Engineer: The target is a BON domain-containing protein from Micrococcales. Where does our antibody Fv sit on it?

Analyst: On a site made of strands, nearby loops and a short helical stretch. These structures, like every binding outcome here, come from computational prediction rather than measurement.

Engineer: The target sequence is MLNETYEIVIRGTLSPAVLGAFPGFDVTEVEDGFTHLVGTVPDQARLHGLLDTVASLNIELVSVNPRSPDATRTDQHQSTRREET

The starting design, numbered sequentially along each chain, is VH: DVQLQESGPSLVKPSQTLSLTCSVTGDSVTNHNNSWIRKFPGNRLEYMGFVRGDGRPRYNPSLKSRISITRDTSKNQYYLDLNSVTTEDTATYYCANNALKYWGQGTLVTVSA VL: DIVLTQSPATLSVTPGNSVSLSCRASQSVESLLHWYQQKSHESPRLLIKYAELRESGIPSRFSGSGSGTDFTLSINSVETEDFGMYFCQQAYKQPSTFGGGTKLEIK

Folding the sequences together gives this model.
Amino acid sequence: MLNETYEIVIRGTLSPAVLGAFPGFDVTEVEDGFTHLVGTVPDQARLHGLLDTVASLNIELVSVNPRSPDATRTDQHQSTRREET
Amino acid sequence: DVQLQESGPSLVKPSQTLSLTCSVTGDSVTNHNNSWIRKFPGNRLEYMGFVRGDGRPRYNPSLKSRISITRDTSKNQYYLDLNSVTTEDTATYYCANNALKYWGQGTLVTVSA
Amino acid sequence: DIVLTQSPATLSVTPGNSVSLSCRASQSVESLLHWYQQKSHESPRLLIKYAELRESGIPSRFSGSGSGTDFTLSINSVETEDFGMYFCQQAYKQPSTFGGGTKLEIK
Repeated sequence: MLNETYEIVIRGTLSPAVLGAFPGFDVTEVEDGFTHLVGTVPDQARLHGLLDTVASLNIELVSVNPRSPDATRTDQHQSTRREET
Repeated sequence: DVQLQESGPSLVKPSQTLSLTCSVTGDSVTNHNNSWIRKFPGNRLEYMGFVRGDGRPRYNPSLKSRISITRDTSKNQYYLDLNSVTTEDTATYYCANNALKYWGQGTLVTVSA
Repeated sequence: DIVLTQSPATLSVTPGNSVSLSCRASQSVESLLHWYQQKSHESPRLLIKYAELRESGIPSRFSGSGSGTDFTLSINSVETEDFGMYFCQQAYKQPSTFGGGTKLEIK
């Protein structure tokens, strides 16, 4: 399993300092007090490290979902690599 | 090595539909929001809207009745359709994605009789 | 819509000097403010995201600061390749909007 794209939703907003600690993730949407971040990670260990950072900063995590879980999926997913739910 | 490239007509007549294609290489259109931005004469930029990787669009309300942004995952392309154009739609049109990190080189579209 | 007002409209500078460009928002955008450079006949280039985070490959002479409504792009020791247009963009409230730009030109 190589690079996978995830959407992370948190309640509230993140400072630039915290956003800088999430390399490869960018804010894609702020809606109704929720912040949506999208980015890629190379493996599950990196994803777990990011989630540990969220928890250590007492940030309310709303959801974590693969946005493009496609190495094993149909023509809606163009990548030949995957990961996912 | 993400690259975006606009294609389409450079001249469109008033009342017609302006149709542009953005071809994406080096990444999948399903991974990020895929946007259209235009620059009018005089350097004014307008964010026209985007389509999510899952196909759901979001449009600038000023264009809502005239704009459609769609994508085709099998071709790794996304599209702009702007209906009922006037000379005020003359601009350089850019596609951009991934929170506007990557941009196409832009294509000038002139709306003239 | 959130209006971004950039000033000055034009800034003439001798290479080697430092400058600051202003972007002011009509309401708070928190830190969701980005800066772009656009040279003649080129596409915009992302310089700074989230008010202060320099994008990969951007020289360290570029820096950003601010939050809420008042933002600054600073260029320390301007080089000849820095001349062109500079735009700010807010990504806090839809529709996303851009400032009117500042032209940085050689004195």

What meets what at the outset?

Analyst: VH reaches the target's acidic E29 and E31. VL covers its hydrophobic P16, L19 and V27, with polar contacts to T13 and D26.

Engineer: Take R to Y at VH position 58, in CDR-H2. The arginine forms salt bridges with target E29 and E31. What does the swap do to binding?

Analyst: Predicted binding becomes far weaker, and the mutant has no reliable placement on the target. Tyrosine is uncharged, so the likely cost is leaving those glutamates without their positive partner.

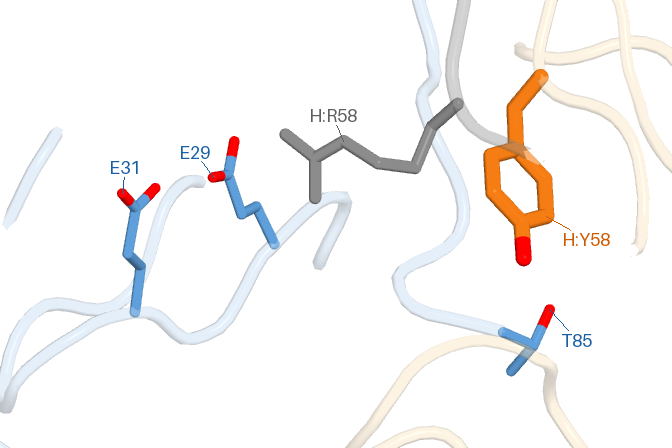
The swap of R to Y at VH 58 near target E29, E31 and T85, with the old side chain gray, the new one orange and target residues blue. In every panel, a dashed line is a polar contact in that particular model; the discussion ignores those that don't recur across predictions.

Engineer: VH G53, in the same loop, just grazes target R67. Is G to N at position 53 worth pursuing?

Analyst: No, it is predicted to bind worse. The complex is too uncertain to show contacts, so I can't say why asparagine suits this spot poorly.

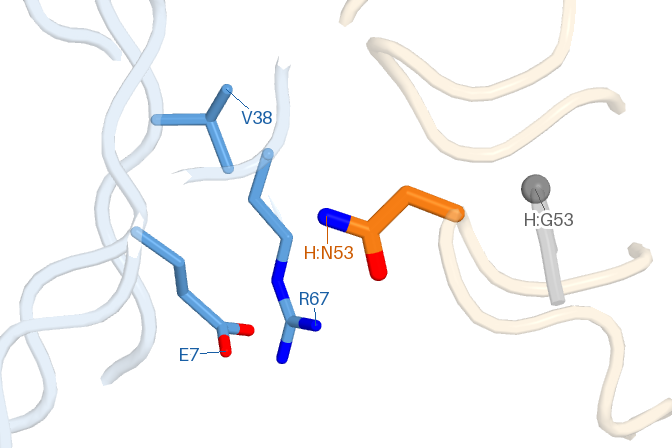
G to N at VH 53, with target E7, V38 and R67.

Engineer: VL K49, in the framework, forms a salt bridge with target D26. Beside it, Y50 rests against L19 and V27 and hydrogen-bonds to D26 and the V27 backbone. How would K to I at position 49 with Y to K at position 50 fare?

Analyst: Likely far worse than the best design so far, with no dependable pose. The pair removes a salt bridge and a ring that supplies both packing and hydrogen bonds. Moving the positive charge along apparently doesn't compensate, though neither swap can be blamed alone.

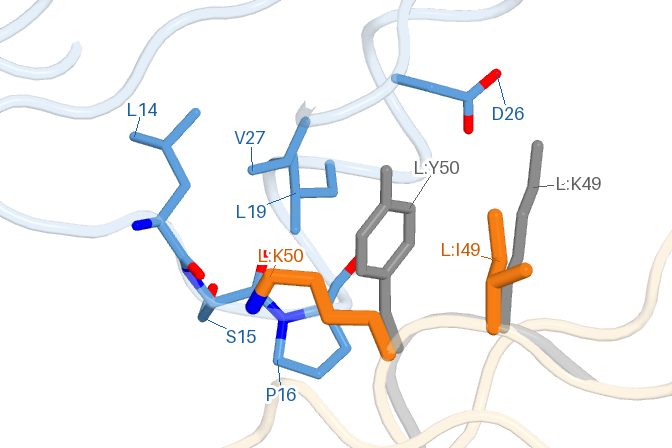
K to I at VL 49 and Y to K at VL 50, laid onto the earlier pose, with target L14, S15, P16, L19, D26 and V27.

Engineer: VH S28, in CDR-H1, has no consistent contact with the target. Does S to E at position 28 gain affinity?

Analyst: No, predicted affinity is about unchanged. The pose moves, but glutamate finds no lasting partner either, which probably explains the indifference. We keep serine.

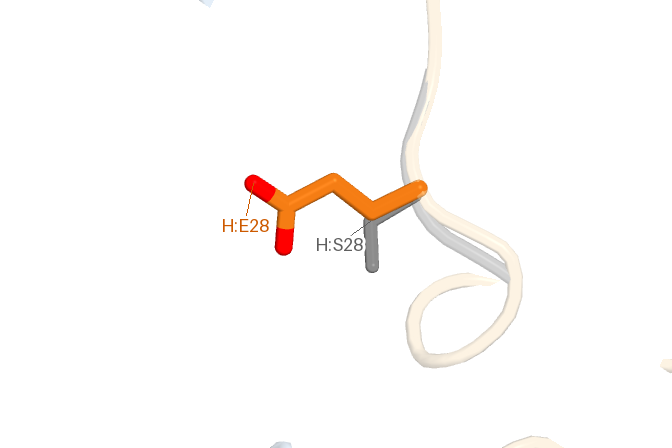
S to E at VH 28, with the old binder laid onto the new pose and no target residue near enough to draw.

Engineer: VH T30 also lacks a steady contact. What follows from T to D at position 30?

Analyst: Little change in computed binding. In a shifted pose, aspartate brushes target P69, which offers its charge nothing to pair with.

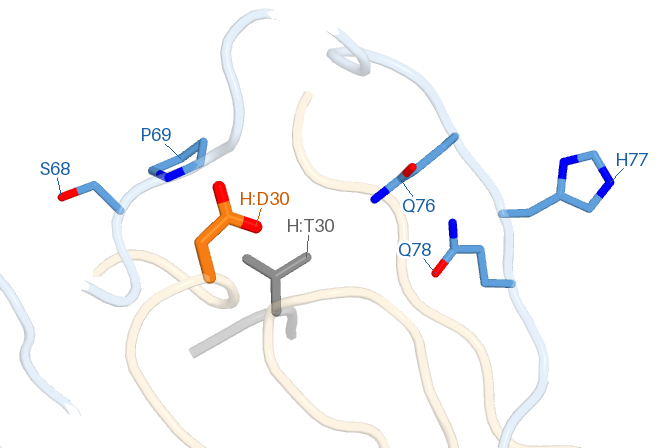
T to D at VH 30, with target S68, P69, Q76, H77 and Q78.

Engineer: Is T to S at that same position worth following up?

Analyst: Not for binding, which is predicted to stay level. The pose shifts and serine lies against target P69. The position seems to tolerate different small polar residues, so threonine stays.

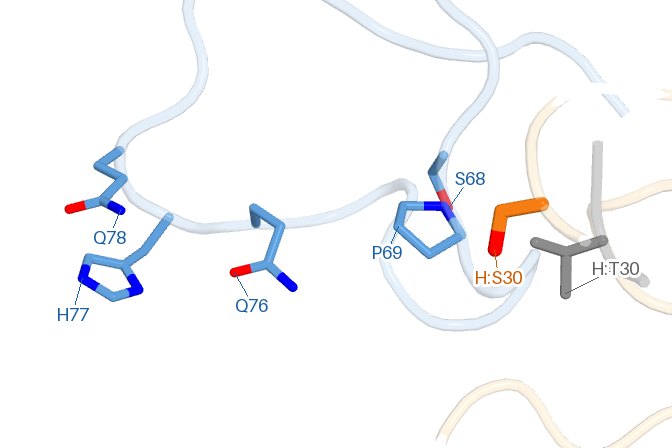
T to S at VH 30, with target S68, P69, Q76, H77 and Q78.

Engineer: VH R52 sits near the like charge of target R67, and VL E52 leans on target P16. How would R to K at VH position 52 with E to K at VL position 52 compare?

Analyst: Likely on par with the best design so far. As the pose adjusts, VH K52 forms a salt bridge with target E29, while VL K52 only skims P16. VH N31 also settles against target T5, and VL Q94 hydrogen-bonds to E29. Gains and losses may cancel, and neither swap is kept.

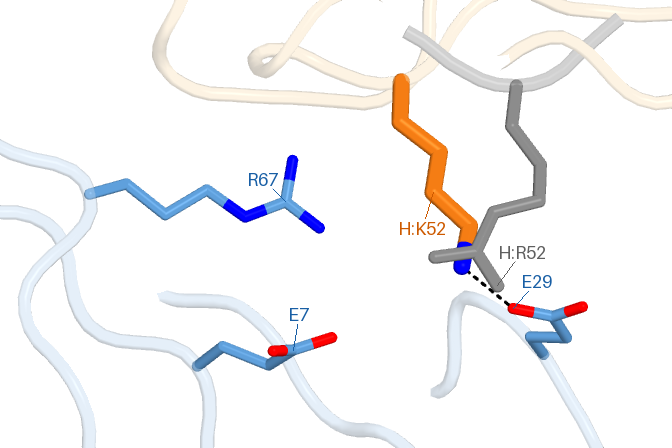
R to K at VH 52, with target E7, E29 and R67.

Engineer: VL S31, in CDR-L1, lies against target P16. Does S to H at position 31 raise affinity?

Analyst: No, modelled affinity is about the same. Histidine keeps the P16 contact, so a ring seems to fit. But the pose shifts, VL E30 loses its hydrogen bond to target T13, and VH R56 nears the like charge of target R81. Serine stays.

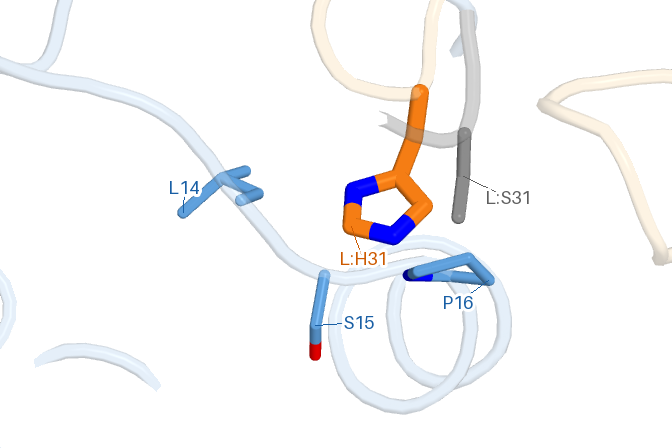
S to H at VL 31, with target L14, S15 and P16.

Engineer: VL L53, in CDR-L2, nestles against target P16 and L19. What is the effect of L to V at position 53?

Analyst: Predicted binding becomes far weaker, and no trustworthy pose emerges. Valine is still hydrophobic, but it is shorter and branches nearer the backbone. It may simply fail to reach the helix.

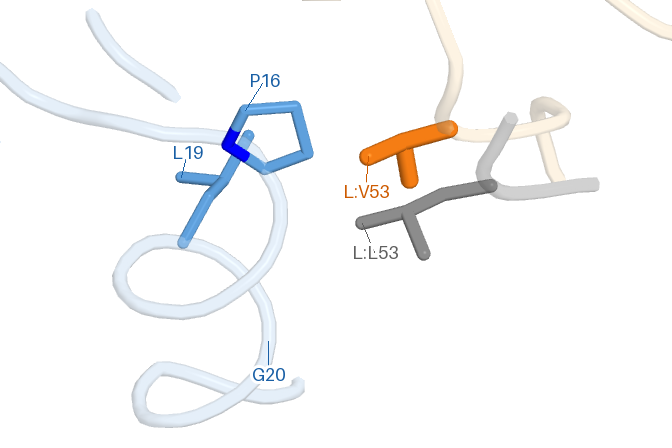
L to V at VL 53, with target P16, L19 and G20.

Engineer: VH N31 lightly touches target T5 and V38. Is N to Q at position 31 worth taking further?

Analyst: Not for binding, which is computed to be about equal. The longer amide hydrogen-bonds to T5 in a shifted pose. An exposed hydrogen bond often just replaces one to water, which may be why it adds little. We still have the starting design.

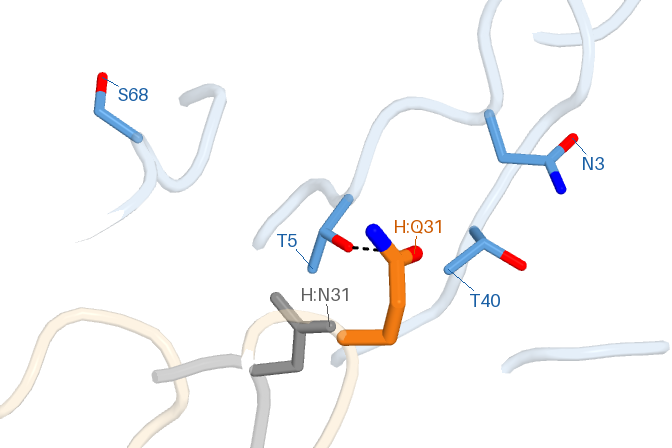
N to Q at VH 31, with target N3, T5, T40 and S68.

Engineer: VL A91, in CDR-L3, makes no steady contact. How would the Fv fare with A to L at position 91?

Analyst: Likely better, and this mutant becomes the best design so far. The pose shifts and leucine reaches target V27. It probably buries hydrophobic surface that alanine is too short to cover.

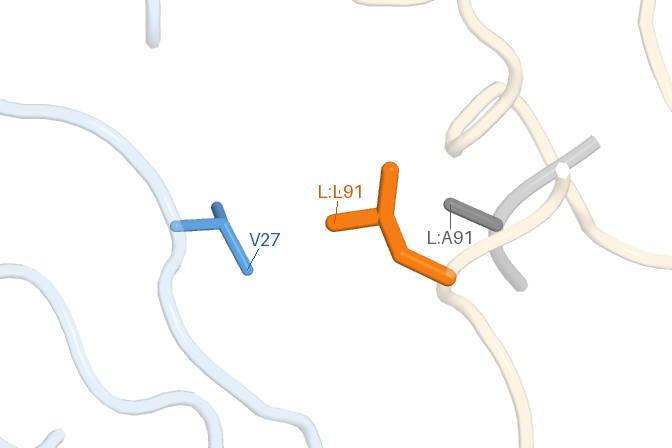
A to L at VL 91, with target V27.

Engineer: On that background, VH D54 grazes target S68, and VL S96 has no regular contact. Do D to S at VH position 54 and S to D at VL position 96 together gain affinity?

Analyst: Yes, predicted affinity improves, and both carry forward. The new contacts explain little, since S54 only brushes target R67 and D96 has no steady partner. In the altered pose, VH N31 loses a hydrogen bond to target T5, and VH N33 leaves T28. VH R52 also moves away from R67, perhaps easing repulsion, but neither swap can take the credit alone.

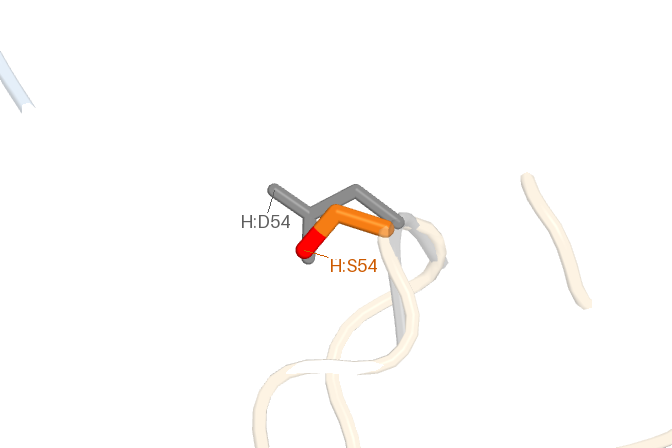
D to S at VH 54, with the old binder laid onto the new pose and no target residue near enough to draw.

Engineer: VH N31 now rests on target T5, and VL L53 still covers P16 and L19. What happens with N to S at VH position 31 plus L to S at VL position 53?

Analyst: Computed binding becomes far weaker. The pose moves, leaving VH S31 with only glancing contacts to target T5, V38 and R67. VL S53 loses steady contact, and VL E52 comes off P16. A new hydrogen bond from VH T30 to the target's S68 backbone doesn't rescue it. Given the valine result, I suspect the lost leucine, though this pair can't establish that.

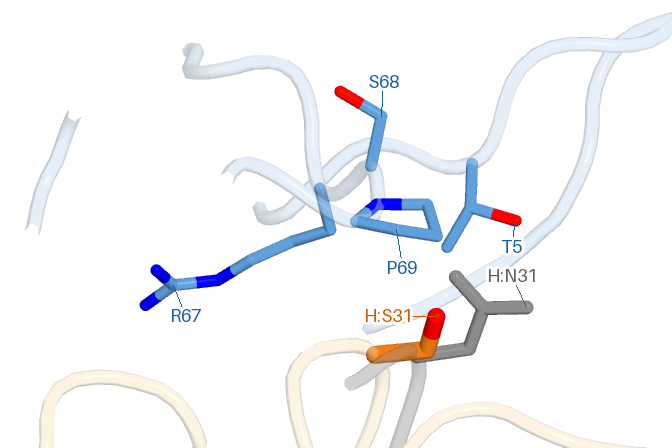
N to S at VH 31, with target T5, R67, S68 and P69.

Engineer: VL L32 starts out against target V27 and V30, but by now only skims T13 and V30. Is L to V at position 32 worth pursuing?

Analyst: No, it is predicted to bind far worse. Valine does sit against T13, but VL E30 loses its packing there, VL Y50 loses its hydrogen bond to D26, and VH N31 leaves T5. Leucine may matter mainly by holding its neighbours in place.

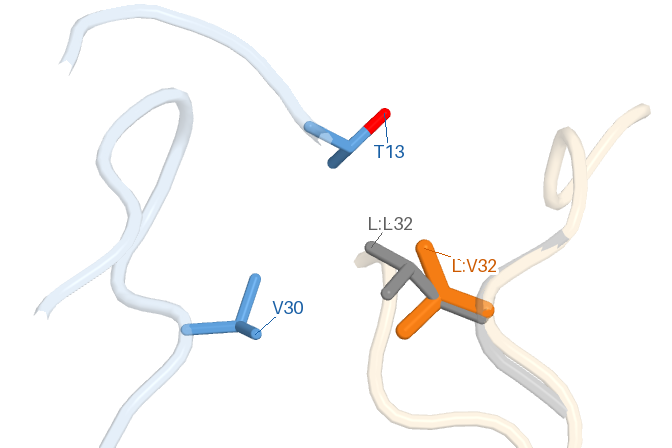
L to V at VL 32, with the old binder laid onto the new pose, and target T13 and V30.

Engineer: VH R52 now forms salt bridges with target E29 and E31, while VL E30 lies against T13 and hydrogen-bonds to it. How would R to K at VH position 52 with E to D at VL position 30 do?

Analyst: Likely worse than the best design so far, so both are dropped. In a shifted pose, lysine pairs with target E7 and E29, and aspartate keeps the T13 hydrogen bond but loses the packing. The shorter acid may be the cost, since lysine is tolerated in the earlier pair, but the background and partner swap differ.

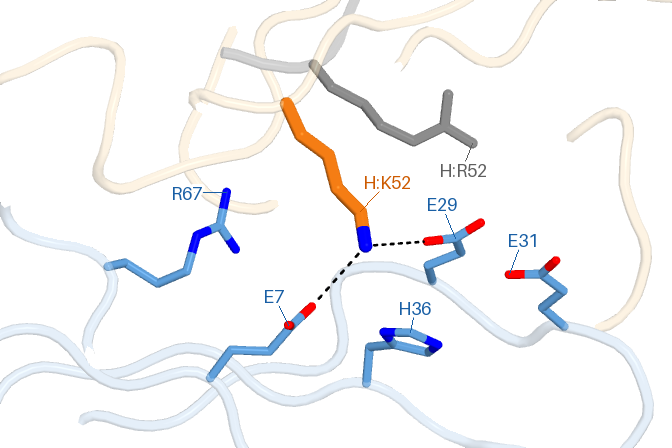
R to K at VH 52, with target E7, E29, E31, H36 and R67.

Engineer: VH G53 currently has no steady contact. Is G to I at position 53 a gain in affinity?

Analyst: Yes, predicted affinity improves, and the swap stays. With the pose shifted, isoleucine fits against target T5, Y6, E7, V38 and R67, and its backbone hydrogen-bonds to that of S68. VH T30 and N31 gain hydrogen bonds to R67, N31 trades packing on T5 for a hydrogen bond, and VL L53 leaves L19. Asparagine's poorer showing here suggests that hydrophobic bulk matters more than size alone, though that mutant has a different background.

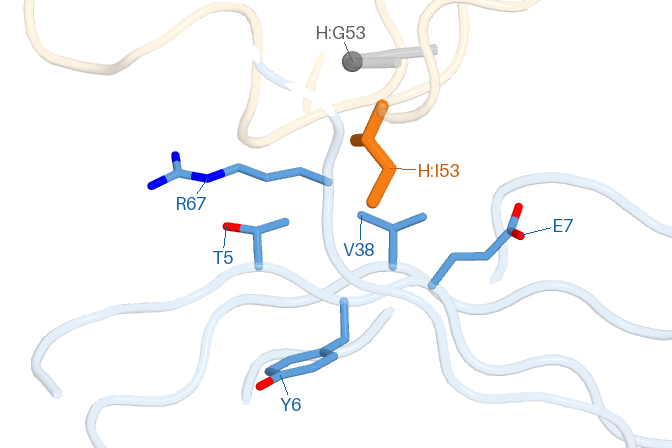
G to I at VH 53, with the old binder laid onto the new pose, and target T5, Y6, E7, V38 and R67.

Engineer: Which design is best overall?

Analyst: That one, with I53 and S54 in VH and L91 and D96 in VL. It is predicted to bind far better than the start, and its modelled interface is confident.

Its sequence is VH: DVQLQESGPSLVKPSQTLSLTCSVTGDSVTNHNNSWIRKFPGNRLEYMGFVRISGRPRYNPSLKSRISITRDTSKNQYYLDLNSVTTEDTATYYCANNALKYWGQGTLVTVSA VL: DIVLTQSPATLSVTPGNSVSLSCRASQSVESLLHWYQQKSHESPRLLIKYAELRESGIPSRFSGSGSGTDFTLSINSVETEDFGMYFCQQLYKQPDTFGGGTKLEIK

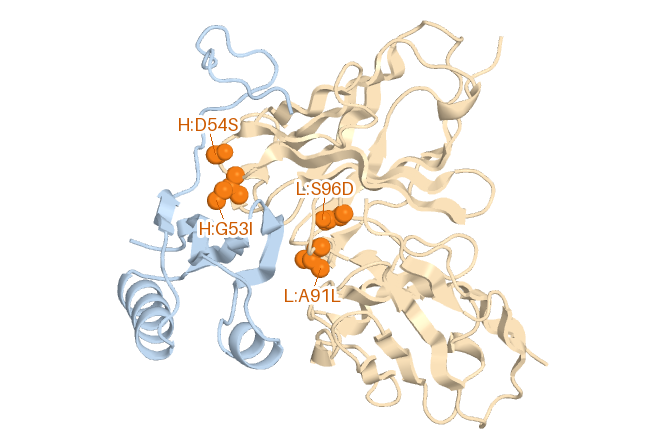
The final complex, with the target pale blue, the binder pale orange and side chains that differ from the start as orange spheres.

Engineer: So what does this target want from a binder?

Analyst: The predictions favor hydrophobic side chains with enough reach: isoleucine at VH 53 against the strands around target T5 and V38, leucine at VL 91 against V27, and leucine at VL 53 against P16. They favor positive charge facing target E29 and E31, from VH R58 and R52. They also favor keeping VL K49 and Y50 together at D26 and V27, and VL E30 at T13. VH S54 and VL D96 are supported only as a pair, while VH 28, VH 30 and VL 31 look tolerant.

The swaps they disfavor include shortening the leucines at VL 32 and 53, putting asparagine at VH 53, and trading the charge at VH 58 for tyrosine.